Tuning a minibinder against a cyanobacterial chromophore lyase

The target is chromophore lyase CpcT/CpeT 2 from Gloeobacter violaceus. Its binding site consists mostly of loops, which an 83-residue minibinder meets with its second and third helices.

Target sequence: MSSHNLVTLVSWLAGDFSNREQAWDAPAFFSHIRLCMRPLPWQVFEGYGLYSEQADDYDWAHPYRIVVLNLVEQPDGIIECRNYALKDTAPYLGAAREAERARLHRLTPEQLEPLPGCTFLFKREGSLFRGRVRPGKGCRVFRKGRDTYLDGEATVSADYYKSIDRGRDLESDEQVWGSVSGPFHFTKQVDFAPEVLALARP

Starting binder: GFDFNDPDAKKLLKEHKKYHDELLKEYPNPTEEQIKRQFRKAMQKAAEITTTAKGFKVLQQFTELAKEYYEAGKLEELFDMLQ

This is the structural model for those sequences.
């Protein structure tokens, strides 16, 4: 029932992204961030996977955020973007940008820890997908001495990826960390959609 | 609107002024790039030291106001609100 939307979303997410224009236009308010989401071999999830690294542009060798994603379309048309942590990130630093993905081809499910409360739920809305962290406050982050949860949003189109993170106090639901300047606005510098389309073949 | 008499607002203004003054002490005639970089550091510090929901709301309001003053080239007028 509609692998078209699933392949489209994965293809749009598959890229080496930058907010360069945003950082150039408003450098006092946005650092230049790189976000590289590289397609994984089919066998990792028996389905669509992405390996994601996020770093400051000046310090690509030291990503500050690594997550592995599995995208799965449900019968109702909602696409789950399931989040996993790597149990050990050190062997994989920089692997998202390797031309031949040698280290990503060696990644196995046993190296992953699921983060089910952090799943993003995507729905197609015309020419874009809109995603939000699943309800239930299950994406827990202890930060600044507080129990918080991530209330994240993303918008994905053919041309851009926008994200905004809001960290909310577990009891009051009031924001206590996250975005103060508005969403990151990412555009593709390198397109990895062909690697996704190669997987979609029988 | 932004309340310059709010203790959280005064804390944010003082912190940003501190960063600006440190820049001018090292570089009395800073380049636009040096001003941008220092203001960015001050914004990052403001977020780091903000730990309450009320303080975060003030930070969001301050960020909008500071952006206007920064883009107009009037940061020193913003800092004068401490008086």
């Amino acid at each position: 029932m509609s692998s078209h939307n699933l392949v489209t979303l994965v293809s749009w997410l598959a890229g080496d992204f930058s907010n360069r224009e945003q950082a150039w236009d408003a450098p006092a308010f946005f650092s230049h961030i790189r976000l590289c989401m590289r397609p994984l071999p089919w066998q990792v999830f028996e389905g669509y996977g992405l390996y994601s690294e996020q770093a400051d542009d000046y310090d690509w060798a030291h990503p500050y955020r690594i997550v592995v994603l599995n995208l799965v379309e449900q019968p109702d048309g909602i696409i789950e973007c399931r989040n996993y942590a790597l149990k050990d990130t050190a062997p994989y630093l920089g692997a998202a940008r390797e031309a031949e993905r040698a280290r990503l081809h060696r990644l196995t499910p046993e190296q992953l820890e699921p983060l089910p409360g952090c799943t993003f739920l995507f729905k197609r809305e015309g020419s874009l997908f809109r995603g939000r962290v699943r309800p239930g406050k299950g994406c827990r982050v202890f930060r600044k001495g507080r129990d918080t949860y991530l209330d994240g949003e993303a918008t994905v189109s053919a041309d851009y990826y926008k994200s905004i993170d809001r960290g909310r106090d577990l009891e009051s639901d009031e924001q206590v960390w996250g975005s103060v300047s508005g969403p990151f606005h990412f555009t593709k510098q390198v397109d990895f959609a062909p690697e996704v389309l190669a997987l979609a073949r029988p | 609107g932004f309340d310059f008499n709010d203790p959280d607002a005064k804390k944010l203004l003082k912190e940003h002024k501190k960063y600006h003054d440190e820049l001018l002490k090292e570089y009395p005639n800073p380049t636009e790039e040096q001003i941008k970089r220092q203001f960015r550091k001050a914004m990052q510090k403001a977020a780091e030291i903000t730990t309450t929901a009320k303080g975060f709301k003030v930070l969001q309001q301050f960020t909008e106001l500071a952006k206007e003053y920064y883009e107009a080239g009037k940061l020193e007028e913003l800092f004068d609100m401490l008086q």

Every structure and binding outcome here is computed, and nothing has been measured.

At the start, binder helix 2 lies against the target loop from Pro27 to Ser31. Helix 3 runs along target Glu174 to Val180 and reaches across to Ala28 and Phe29. Around the turn between the helices, backbone hydrogen bonds link the binder to target Lys144 and Arg146. Each candidate is built from, and compared with, the best design so far, called the working design.

The first candidate carries Q44T, E48Y, K57M and K67L. Binder Gln44, Glu48 and Lys57 graze target Ser31, Lys144 and Glu174 respectively, while binder Lys67 rests on target Phe29. Do these mutations make a better binder?

Prediction: No, a far worse one, with no reliable bound arrangement. Trading polar side chains for mostly greasier ones may disturb the edge of the interface, but no single mutation can be blamed.

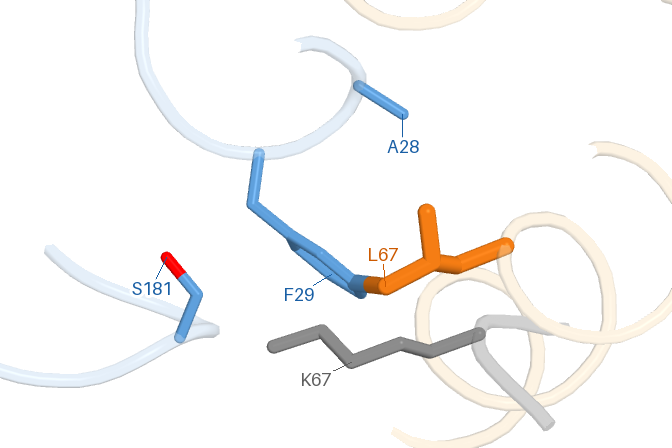
K67L beside target Ala28, Phe29 and Ser181, with the old side chain gray, the new one orange and target residues blue. The close-ups each come from a single predicted structure, whose polar contacts are dashed; the discussion ignores those that don't recur across predictions.

Binder Met43, in helix 2, lightly brushes target Ala28 and Phe29. Could M43L boost affinity?

Prediction: No, it likely reduces binding. Leu43 skims target Phe29, Val180 and Ser181. Contacts appear elsewhere, but binder Thr50 loses its backbone hydrogen bond to target Lys144. Branched leucine may fit between the target loops less comfortably than flexible methionine.

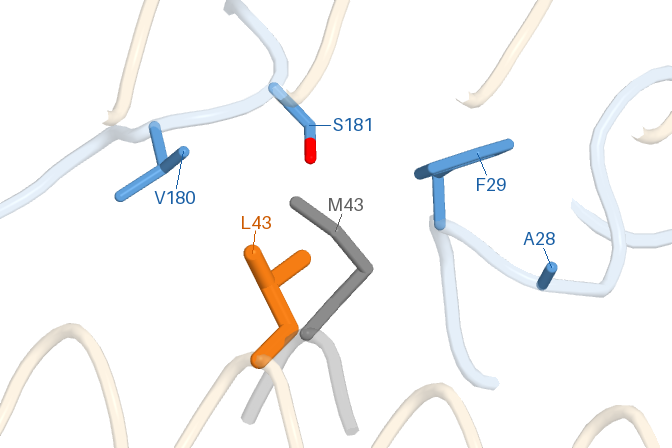
M43L with target Ala28, Phe29, Val180 and Ser181.

Binder Ala53, early in helix 3, sits against target Glu174. Does A53Y cost us anything in binding?

Prediction: Yes, a great deal of binding is lost, and no convincing complex forms. A spot that suits a methyl group probably lacks room for an aromatic ring.

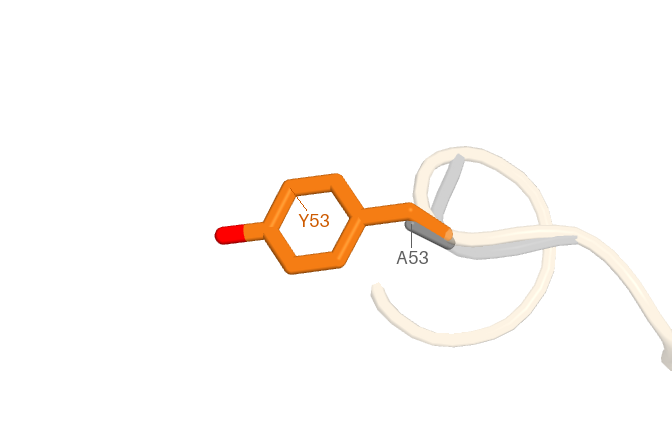
A close-up of A53Y on the binder.

Binder Lys36, in helix 2, leans on target Pro27. Is K36I likely to strengthen binding?

Prediction: Yes, and by a wide margin. Ile36 covers target Pro27 and Ala28, while binder Ala66 and Tyr70 gain contact with target Phe29, and Tyr70 also reaches target Ala26. The gain may reflect snugger seating of both helices on this nonpolar loop. K36I enters the working design.

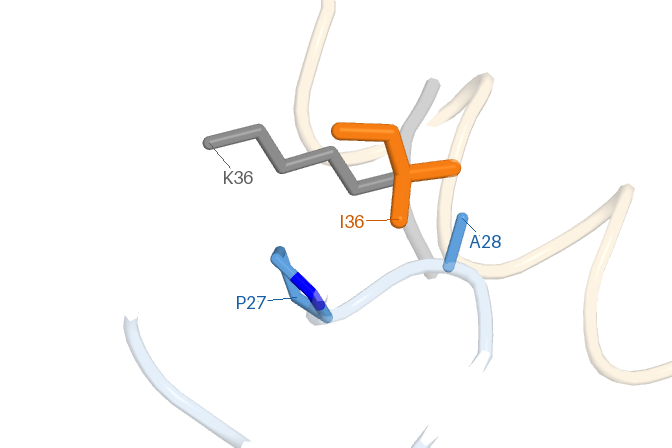
K36I with target Pro27 and Ala28.

Next come M43V, A47R, F56T and T63V. Binder Met43 now grazes target Val180, and Ala47 makes a backbone hydrogen bond with target Lys144. In helix 3, Phe56 lies across target Gln175, Val176, Trp177 and Val180, while Thr63 bridges target Phe29 and Val180. Does this set compromise recognition?

Prediction: Yes, severely, leaving the binder without a dependable placement. Losing the broad face of Phe56 is a plausible cause, though the other mutations could matter too.

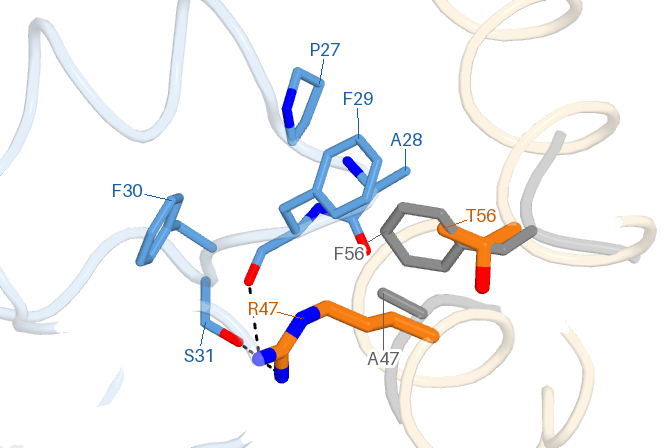
F56T and A47R, shown with target Pro27 through Ser31.

Binder Gln60, in helix 3, hydrogen-bonds to target Gln175 and the backbone of Ser179, and touches Val180. Does Q60L make this a better binder?

Prediction: Yes, it does. Leu60 gives up those hydrogen bonds but stays against target Val180. A medium-sized aliphatic side chain probably suits that valine, whereas glutamine's bonds may barely repay the cost of shedding water. The working design now carries K36I and Q60L.

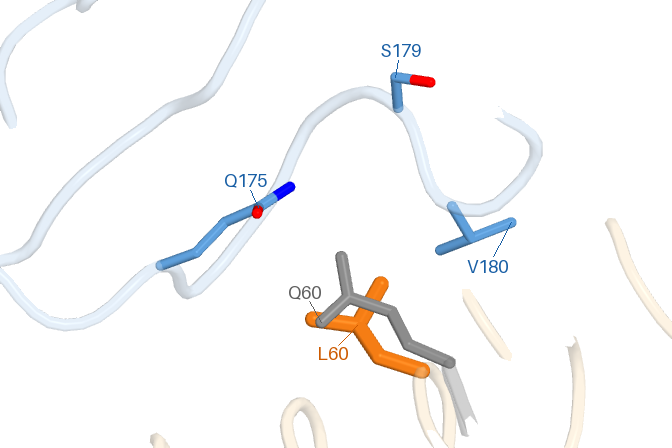
Q60L with target Gln175, Ser179 and Val180.

Next door, binder Leu59 also presses on target Val180. Could L59A boost affinity?

Prediction: No, it likely reduces binding sharply, and no trustworthy complex emerges. Trimming leucine to alanine may leave a cavity at the interface or loosen the binder's own helix packing.

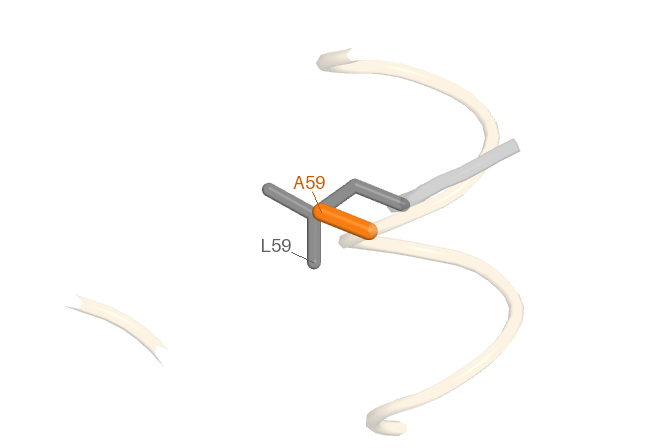
A close-up of L59A on the binder.

Binder Phe39, in helix 2, nestles against target Ala28 and Phe29. Does F39I cost us any binding?

Prediction: Yes, much is lost. Ile39 only just reaches target Ala28, and binder Tyr70 loses contact with that residue. New contacts elsewhere, including binder Met43 with target Phe29, do not compensate. Isoleucine apparently lacks the ring's reach and flat surface.

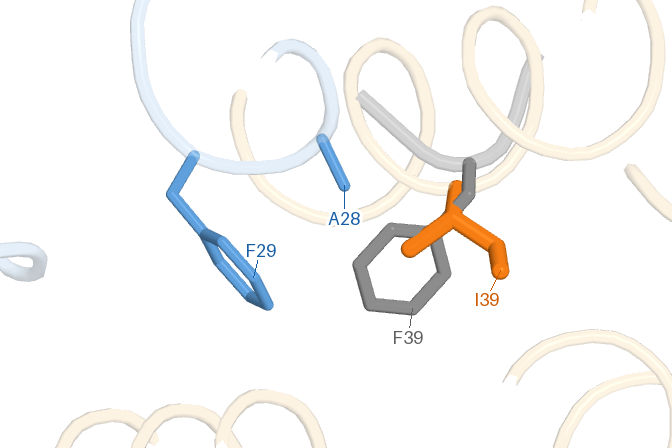
F39I with target Ala28 and Phe29.

Binder Thr63 sits between target Phe29 and Val180. Is T63E likely to strengthen binding?

Prediction: No, it probably weakens it. Glu63 keeps both neighbors and adds a hydrogen bond to target Ser181. Placing a charge between hydrophobic side chains presumably costs more than that bond returns.

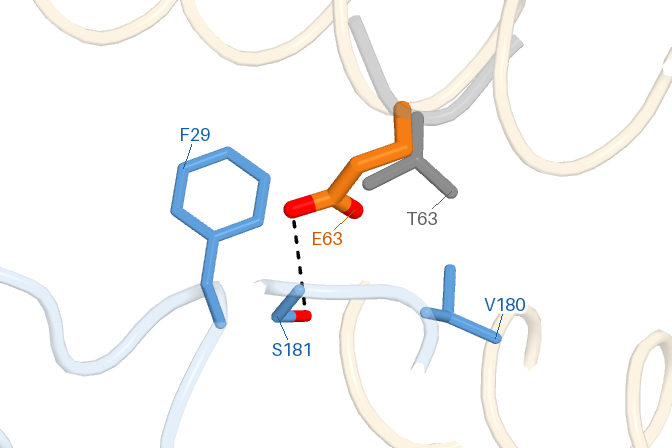
T63E with target Phe29, Val180 and Ser181.

Binder Arg40, in helix 2, touches target Ala28 and hydrogen-bonds to target Ser31 and the Pro27 backbone. Does R40K compromise recognition?

Prediction: No, recognition is essentially unaffected. Lys40 retains the Ala28 contact and Ser31 bond, though the Pro27 bond goes and binder Phe39 slips off target Ala28. Either long, positive side chain seems adequate. With no clear gain, the working design keeps arginine.

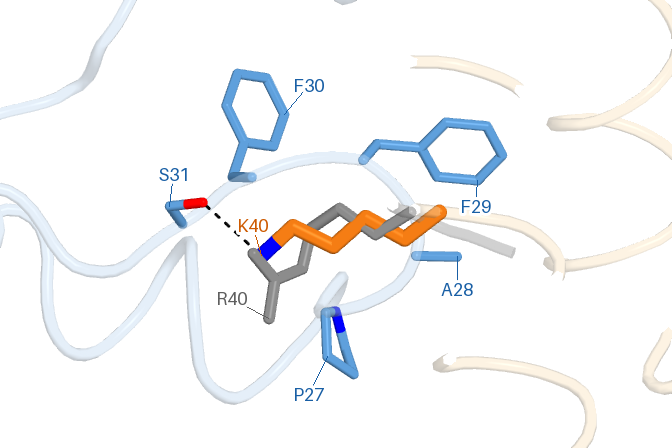
R40K with target Pro27 through Ser31.

Another candidate combines A42S, A46L, T52S and T63I. Binder Ala42 and Ala46, in helix 2, have no lasting target contact. Thr52, in the following loop, brushes target Arg146, and Thr63 meets target Phe29 and Val180. Is the result a better binder?

Prediction: No, a much worse one. Ser42 and Leu46 stay off the target, Ser52 grazes target Arg146 and Val176, and Ile63 keeps threonine's partners. However, binder Phe39 loses target Ala28, and binder Leu59 loses target Val180. Extra bulk at position 46 might shift the helices, but that effect is not isolated.

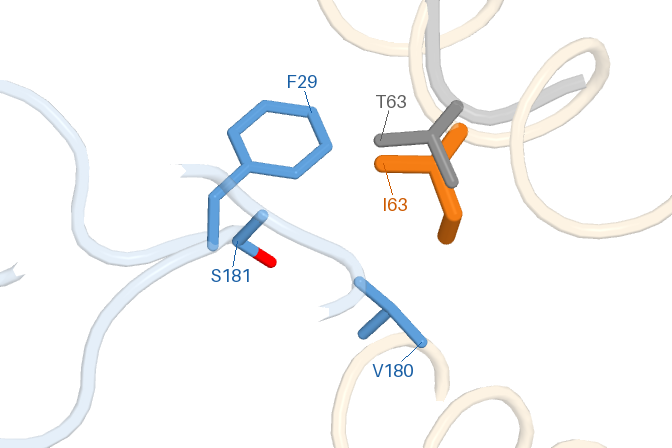
T63I with target Phe29, Val180 and Ser181.

Binder Leu60 rests on target Val180. Could L60Y boost affinity?

Prediction: No, binding likely falls steeply, with no well-defined complex. Since glutamine and leucine both fit here, tyrosine's rigid ring is probably too large.

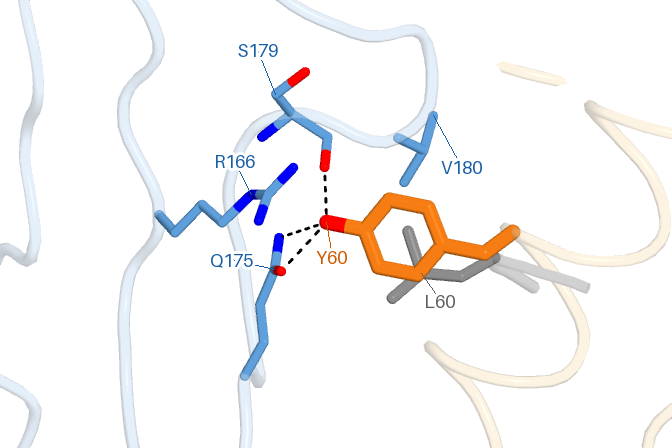
L60Y with target Arg166, Gln175, Ser179 and Val180.

Now consider P30A, I36K, A42S and T63I. The binder's loop residue Pro30 and its Ala42 lack persistent target contacts. Ile36 covers target Pro27 and Ala28, and Thr63 spans target Phe29 and Val180. Does this combination cost us anything?

Prediction: No, it gains binding and becomes the working design. Ala30 and Ser42 remain off the interface, while Lys36 and Ile63 keep their predecessors' partners. Binder Arg40 spreads onto target Phe29, Phe30 and Ser31, although binder Leu59 leaves target Val180. Isoleucine at 63 plausibly suits its greasy neighbors, but A42S and T63I also appear in a much poorer candidate, so credit belongs to the combination. Evidently, position 36 can reach target Ala28 without isoleucine.

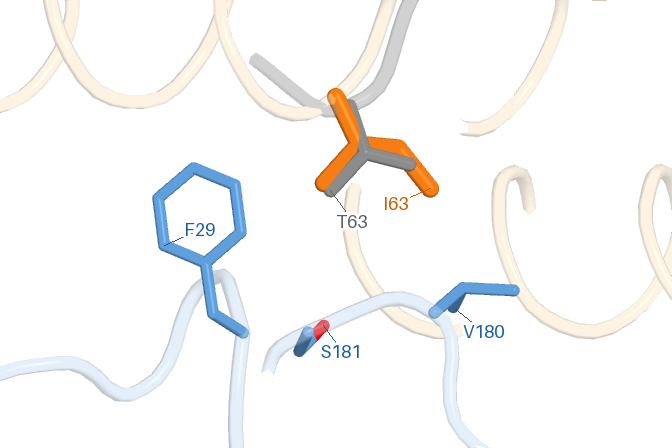
T63I alongside target Phe29, Val180 and Ser181.

Then there are R40T, M43W, T52W and F56I. Binder Arg40 lines target Pro27 to Ser31, Met43 meets target Phe29, Thr52 skims target Arg146, and Phe56 covers target Gln175 to Trp177 and Val180. Do these mutations compromise recognition?

Prediction: Yes, badly, and no credible binding mode remains. Shrinking broadly engaged side chains while adding tryptophans probably spoils the shape match, though their effects cannot be separated.

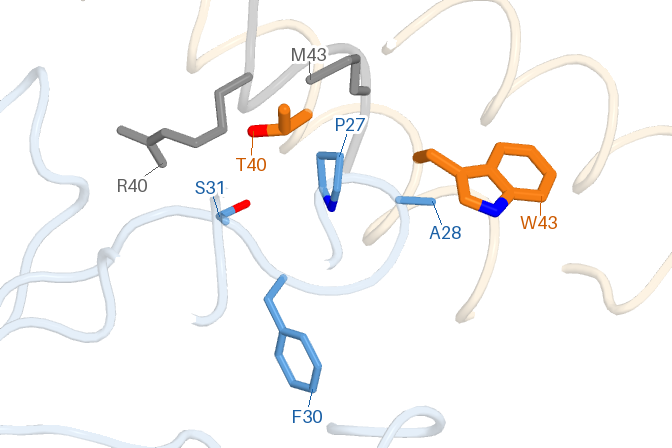
R40T and M43W with target Pro27, Ala28, Phe30 and Ser31.

The best design overall carries P30A, A42S, Q60L and T63I, with position 36 back to lysine. It is predicted to bind far better than the start, with a confidently modelled interface.

Final binder: GFDFNDPDAKKLLKEHKKYHDELLKEYPNATEEQIKRQFRKSMQKAAEITTTAKGFKVLLQFIELAKEYYEAGKLEELFDMLQ

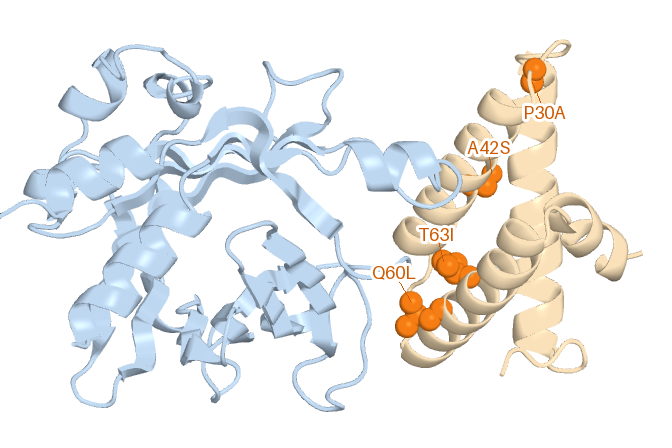
The final complex, with the target pale blue, the binder pale orange and side chains that differ from the start as orange spheres.

The predictions favor a binder that surrounds target Phe29 and Val180 with well-sized nonpolar groups. On the binder, that means phenylalanine at 39 and probably 56, methionine at 43, leucine at 59 and 60, and uncharged threonine or isoleucine at 63. Position 36 should cover target Pro27 and Ala28, where isoleucine helps as a lone mutation and lysine serves in the final combination. Position 40 accepts arginine or lysine, and the best design retains the backbone hydrogen bonds to target Lys144 and Arg146. The predictions disfavor bulky rings at 53 and 60, smaller side chains at 39 and 59, and a negative charge at 63, even when it adds a hydrogen bond.